Client: Which surface of the target does this antibody Fv cover?

Consultant: Mostly loops, with some neighbouring strand, on a Rikenellaceae acetyltransferase from the family that includes N-acetylases of ribosomal proteins. The structures and binding outcomes here are all computed, not measured.

Client: The target sequence is: MNIEGRTIRLRAVEPGDVDLMYEWENDCDIWPVSGTTEPFSRHQLERFVERHQDIVGVLCDGQLRLIIETLLSSKPVGAIDLFEYDPIHRRAGIGILIYEQSDRGRGYASDAVETLCRYAHDTLRAHQLWCNVGADNEASLRLFRSAGFTEIGVKRDWLWRPNGYHDEVMLQKIFD

The starting design is: VH: QITLKESGPTLVKPTQTLTLTCTVSGFSSTKAVDHWIRQPPGKALEWLGVIWVDGSPYYNAAFMSRLTITKDNSKNQVVLTMNNMDPVDTATYYCARVTPTSEHQWYWGQGTLVTVSS VL: DIQMTQSPSSLSASVGDRVTITCKASQDIYSSLAWYQQKPGKAPKLLIYDASTRFTGVPDRFSGSGYGTDFTFTISSLQPEDIATYFCQQNYVLPVTFGQGTKLEIK

Where do they meet?

Consultant: Numbering runs sequentially along each chain, not by an antibody scheme. VH sits mainly over the target loop from Leu71 to Lys75. VL shares that loop and also covers two more target patches, Arg6 with Thr7, and Gly105 to Gly107.

Client: VL Tyr92, in CDR-L3, rests against target Thr7. Does Y92F make this a weaker binder?

Consultant: Not weaker; it is predicted to be stronger, and it becomes the current lead. Phenylalanine keeps the Thr7 contact, which suggests the hydroxyl is unnecessary there. VH Glu103 also gains contact with target Lys75, while VL Asn91 leaves target Leu72, so the benefit may not be purely local.

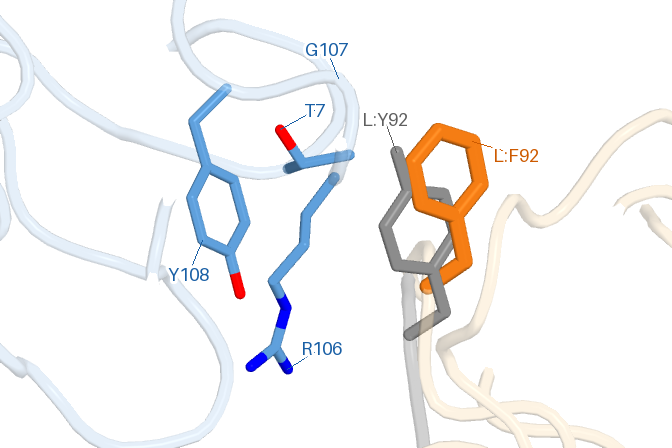
VL Y92F near target Thr7 and Arg106 to Tyr108, with the old side chain gray, the new one orange and target residues blue. In every panel, a dashed line is a polar contact in that particular model; the text counts only contacts that most of the models share.

Client: VH Glu103 forms a salt bridge with target Lys75, and VL Tyr30 lies against target Arg106 and Gly107. How would you describe the impact of VH E103D/VL Y30I?

Consultant: Strongly negative, by prediction. No reliable bound arrangement emerges, so there are no new contacts to interpret, and this step alone cannot separate the two substitutions.

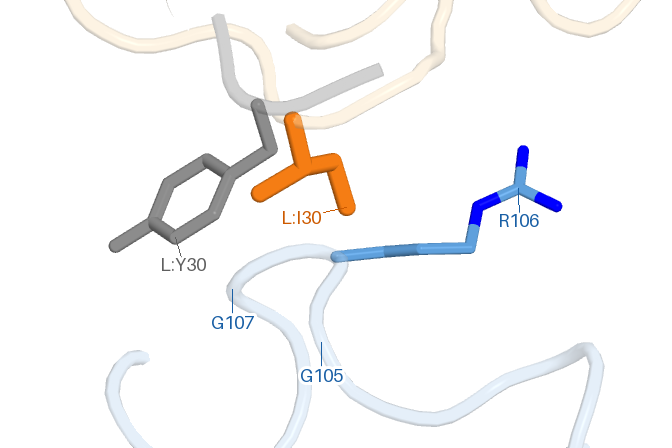
VL Y30I beside target Gly105 to Gly107, with the variant laid onto the earlier design's pose.

Client: Any binding benefit from VL Y30I alone, replacing that CDR-L1 ring against target Arg106 and Gly107?

Consultant: None. It is a large predicted liability, again without a dependable pose. A flat ring can lie along an arginine and the exposed backbone of a glycine, and a shorter, branched isoleucine probably cannot cover the same surface.

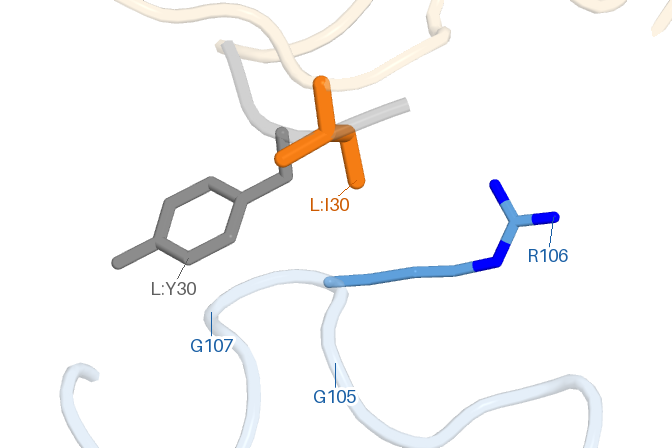
VL Y30I with target Gly105, Arg106 and Gly107.

Client: Nearby, VL Ser32 only grazes target Arg106. Would S32W be a gain or a loss?

Consultant: A heavy predicted loss. The binder cannot be placed with confidence, so any reason is tentative, but there may be no room for tryptophan where serine fits.

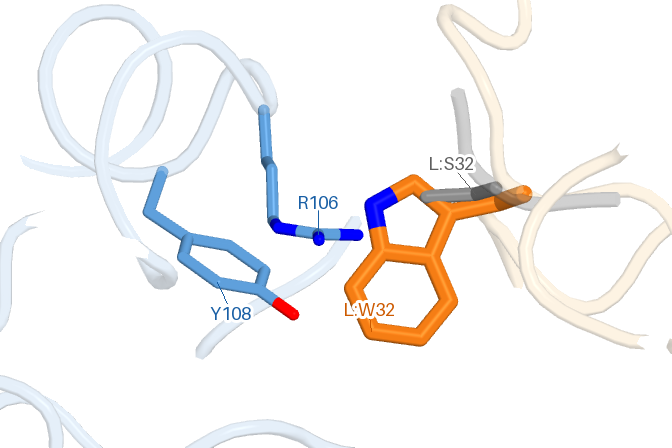
VL S32W with target Arg106 and Tyr108.

Client: VL Val93, in CDR-L3, leans on target Arg6. Relative to the current lead, is V93L tighter or looser?

Consultant: Looser, as modelled. Leucine touches both target Arg6 and Thr7, while VH Glu103 stops packing against target Lys75. The longer side chain may shift how the binder sits, though the contacts do not clearly explain the loss.

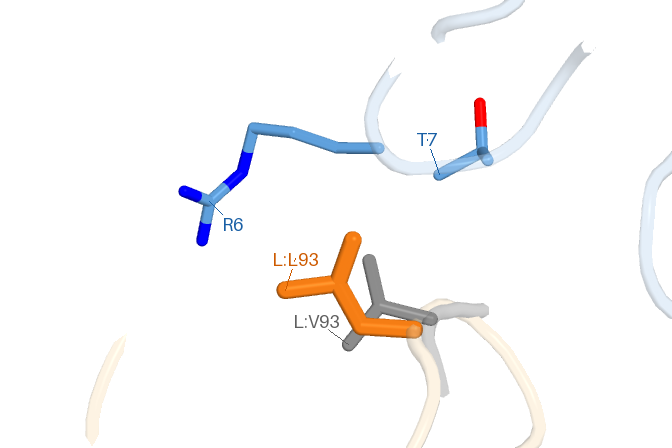
VL V93L with target Arg6 and Thr7.

Client: VL Tyr30 covers target Arg106 and Gly107, and VL Val96 touches target Leu72. With VL Y30R/V96L, would the binder hold on more firmly?

Consultant: No, it is expected to hold far less firmly, and no trustworthy pose appears. Placing a positive charge beside target Arg106 is plausibly unfavorable, but the bulkier leucine could contribute too.

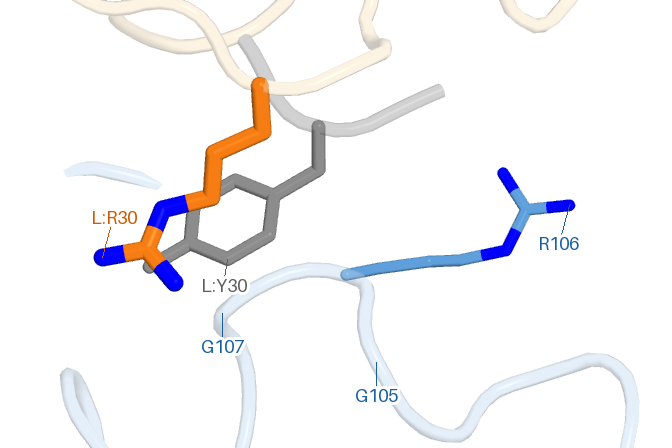
VL Y30R with target Gly105 to Gly107.

Client: VH Glu103, in CDR-H3, pairs with target Lys75 but also lies near the like charge of target Asp103. VL Phe92 meets target Thr7. Does VH E103D/VL F92Y weaken binding?

Consultant: No, predicted binding is about equivalent, and the current lead stays. Aspartate loses the salt bridge, still touches Lys75, remains near target Asp103 and hydrogen bonds to target Ser73. Tyrosine keeps the Thr7 contact. New hydrogen bonds from VH His104 and VL Ser31 to target Arg106 may help offset what is lost.

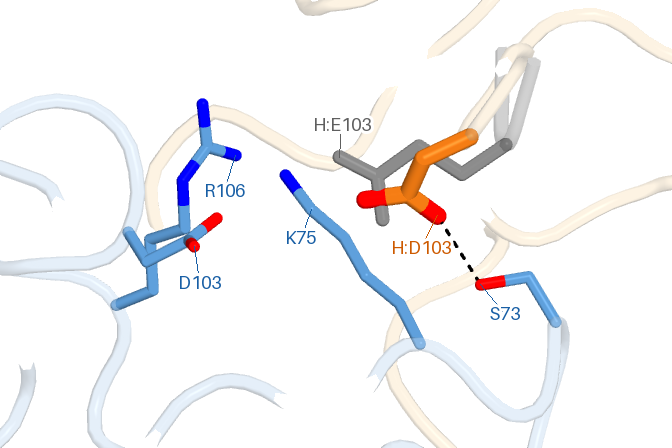
VH E103D with target Ser73, Lys75, Asp103 and Arg106.

Client: VH Val98, in CDR-H3, sits against target Ser73, and VL Tyr30 against target Arg106 and Gly107. What is the impact of VH V98Y/VL Y30R?

Consultant: Very negative, most likely, and the prediction offers no convincing complex. Tyrosine could crowd Ser73 and arginine could repel Arg106, but neither effect is isolated.

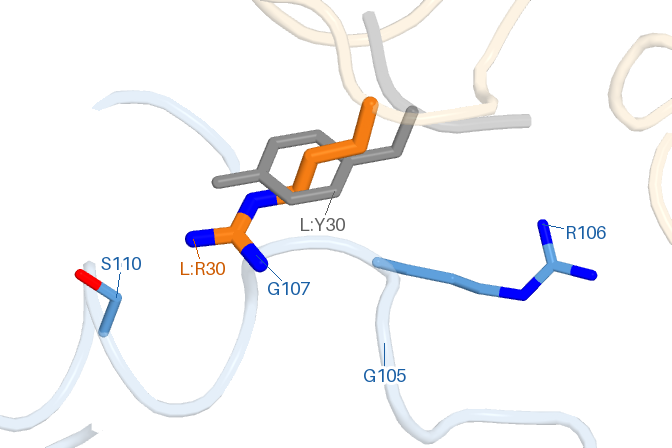
VL Y30R with target Gly105 to Gly107 and Ser110.

Client: VH Pro100, also in CDR-H3, contacts target Ser74 and Lys75. Any benefit from VH P100S/VL Y30A, which also replaces the ring on target Arg106 and Gly107?

Consultant: None; the pair is a serious predicted liability. Serine still meets Lys75, but alanine makes no lasting contact. VL Gln27 loses its hydrogen bond to target Arg6, VL Tyr67 loses its bond to the backbone of target Gly105, and VL Phe92 leaves target Thr7. VH gains some packing elsewhere, but the VL side appears to loosen.

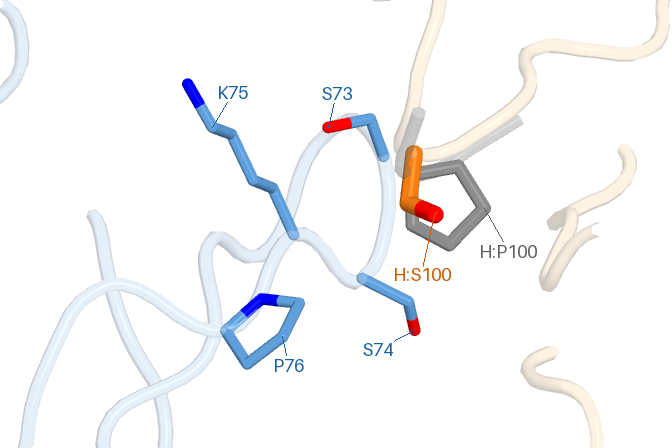
VH P100S with target Ser73 to Pro76.

Client: VL Asp50, in CDR-L2, forms a salt bridge with target Arg106, the residue VL Tyr30 lies against. Would VL Y30S/D50E be a gain or a loss?

Consultant: A large computed loss. Glutamate preserves the salt bridge, but serine only brushes target Gly105, and the hydrogen bonds from VL Gln27 and Tyr67 disappear again. Charge pairing apparently cannot stand in for the ring's packing.

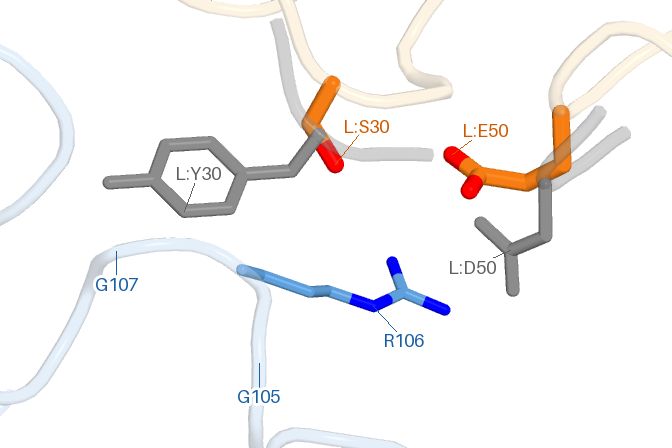
VL Y30S/D50E with target Gly105 to Gly107.

Client: At those same two contacts with target Arg106, is VL Y30L/D50S tighter or looser than the current lead?

Consultant: Much looser, by prediction. Leucine reaches Arg106 but not target Gly107, serine offers a hydrogen bond in place of the salt bridge, and the same two VL hydrogen bonds go. Hydrophobicity alone seems insufficient at VL position 30, although the lost charge complicates that reading.

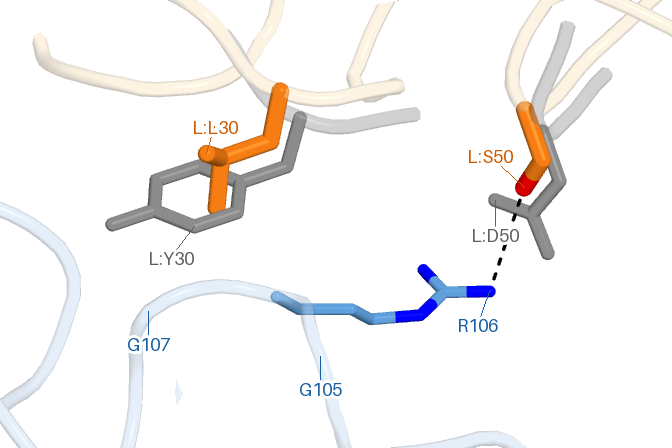
VL Y30L/D50S with target Gly105 to Gly107.

Client: VH Tyr58, in CDR-H2, has no consistent contact with the target. With Y58R, would the binder hold on more firmly?

Consultant: Yes, more firmly in the prediction, and the current lead now carries VH Y58R/VL Y92F. Arginine forms a salt bridge with Glu4 on a target strand, and giving an idle position a charged partner probably explains the gain. Meanwhile, VH Glu103 trades target Lys75 for hydrogen bonds to target Thr70, Ser73 and Tyr108.

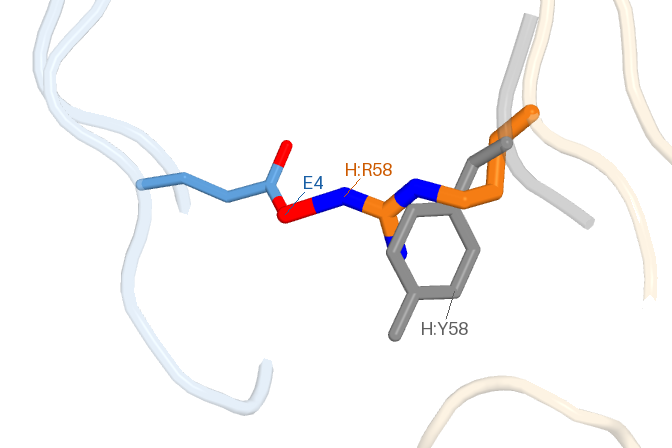
VH Y58R with target Glu4.

Client: VL Phe92 rests on target Thr7. Might you tell me whether F92G makes a weaker binder?

Consultant: Yes, a weaker one is predicted. Glycine scarcely reaches target Arg6 and Thr7, and VL Gln27 and Val93 both lose their hold on Arg6. A side chain here probably helps seat this part of VL.

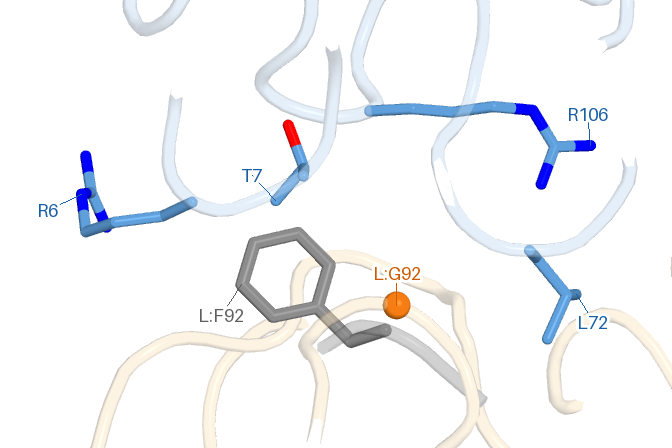
VL F92G with target Arg6, Thr7, Leu72 and Arg106.

Client: VH Glu103 now hydrogen bonds to target Thr70, Ser73 and Tyr108. How would you describe the impact of E103T?

Consultant: Negligible, as computed, so the current lead stays. Threonine gives up those bonds and just skims target Arg106, while VH Ser102 gains hydrogen bonds to target Ser102 and Asp103. Either these compensate, or the glutamate's bonds add little over contact with water.

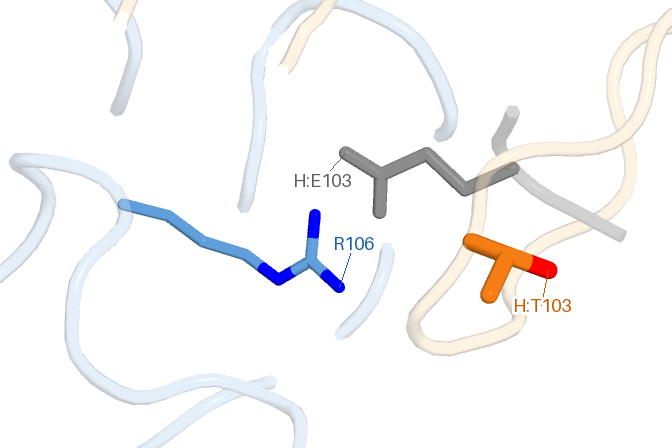
VH E103T near target Arg106, with the old binder laid onto the new pose.

Client: Any binding benefit from VL Y30D, putting an acid where the ring meets target Arg106 and Gly107?

Consultant: None. It is a major predicted liability. Despite its opposite charge, aspartate hardly touches Arg106, and VH Glu103 loses its bonds to target Thr70 and Ser73. This patch seems to need the ring's reach and breadth more than a charge.

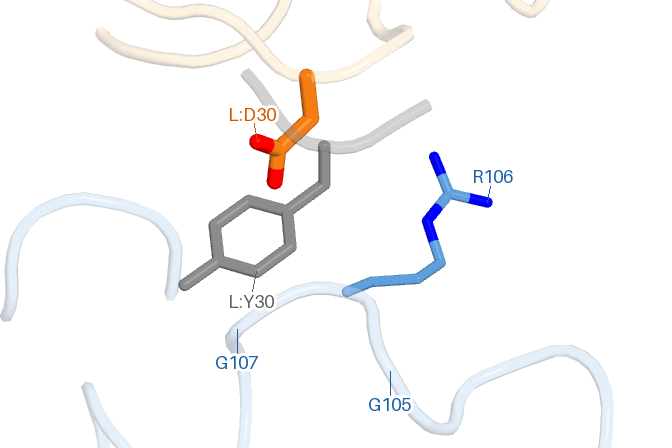
VL Y30D with target Gly105 to Gly107.

Client: VL Asp50 pairs with target Arg106, and VL Phe92 contacts target Thr7. Would VL D50S/F92I be a gain or a loss?

Consultant: Neither, by prediction, and the pair is not carried forward. Serine hydrogen bonds to Arg106, isoleucine maintains the Thr7 contact, and VH Glu103 returns to target Lys75. D50S being tolerable here suggests that replacing Tyr30 is the main problem in VL Y30L/D50S.

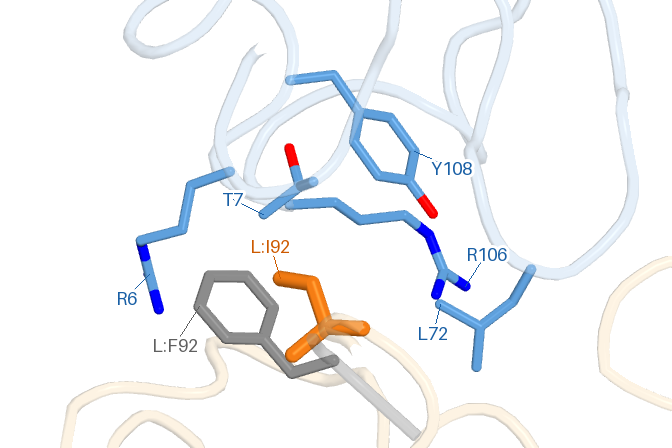
VL F92I with target Arg6, Thr7, Leu72, Arg106 and Tyr108.

Client: VH Trp106, in CDR-H3, makes only slight contact with target Leu72, as VL Ser31 does with target Arg106. Is VH W106F/VL S31I tighter or looser than the current lead?

Consultant: Tighter, as modelled, and it becomes the current lead. Phenylalanine settles against Leu72 and isoleucine against target Arg106, although VL Tyr67 loses its bond to target Gly105. Fuller packing at two marginal contacts is the likely reason, but neither substitution can take the credit alone.

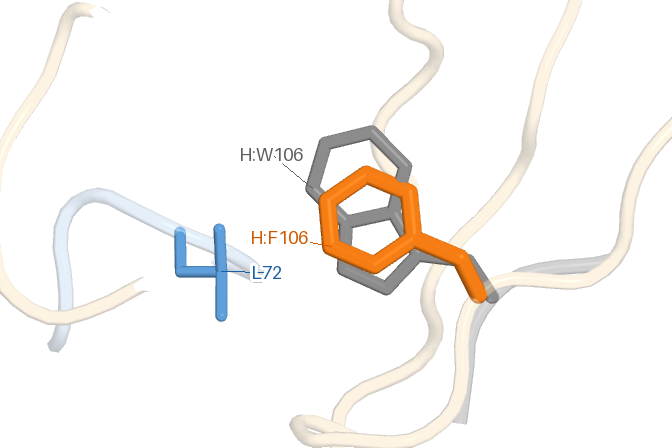
VH W106F with target Leu72.

Client: Which design ranks best overall?

Consultant: The one with VH Y58R/W106F and VL S31I/Y92F. It is predicted to bind far better than the start, with a confidently modelled interface. Its sequence is: VH: QITLKESGPTLVKPTQTLTLTCTVSGFSSTKAVDHWIRQPPGKALEWLGVIWVDGSPRYNAAFMSRLTITKDNSKNQVVLTMNNMDPVDTATYYCARVTPTSEHQFYWGQGTLVTVSS VL: DIQMTQSPSSLSASVGDRVTITCKASQDIYISLAWYQQKPGKAPKLLIYDASTRFTGVPDRFSGSGYGTDFTFTISSLQPEDIATYFCQQNFVLPVTFGQGTKLEIK

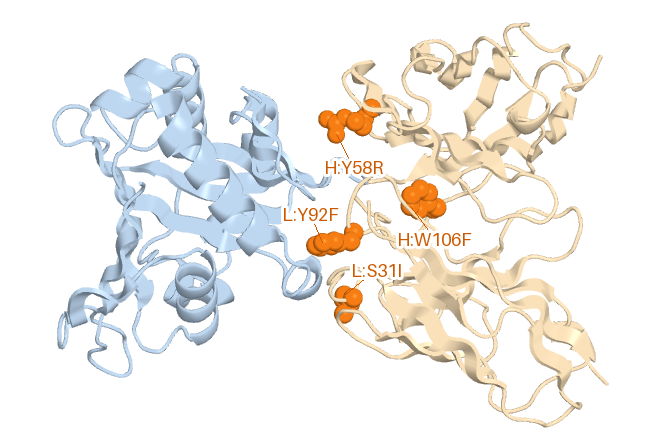
The whole final complex, with the target pale blue, the binder pale orange and side chains that differ from the start as orange spheres.

Client: So what does this target want from a binder?

Consultant: Above all, the predictions favor keeping VL Tyr30 against target Arg106 and Gly107. Every variant replacing it fares far worse, though none tries another aromatic. Around that arginine, the best design also places VH His104, VL Ile31 and VL Asp50, whose charge appears negotiable.

They also favor a positive side chain at VH 58 for target Glu4, and a hydrophobic one at VL 92 for target Thr7. VH Phe106 on target Leu72 is favored in company with VL Ile31. VH His35 and Trp52 bond to the backbone of target Leu72 and Leu71 in both the starting and best designs, but are never varied. VH 103 is more forgiving than its contacts suggest.

The predictions argue against tryptophan at VL 32, leucine for valine at VL 93, and glycine at VL 92. They favor preserving the snug VL fit while adding charge pairing or packing at positions that contribute little contact.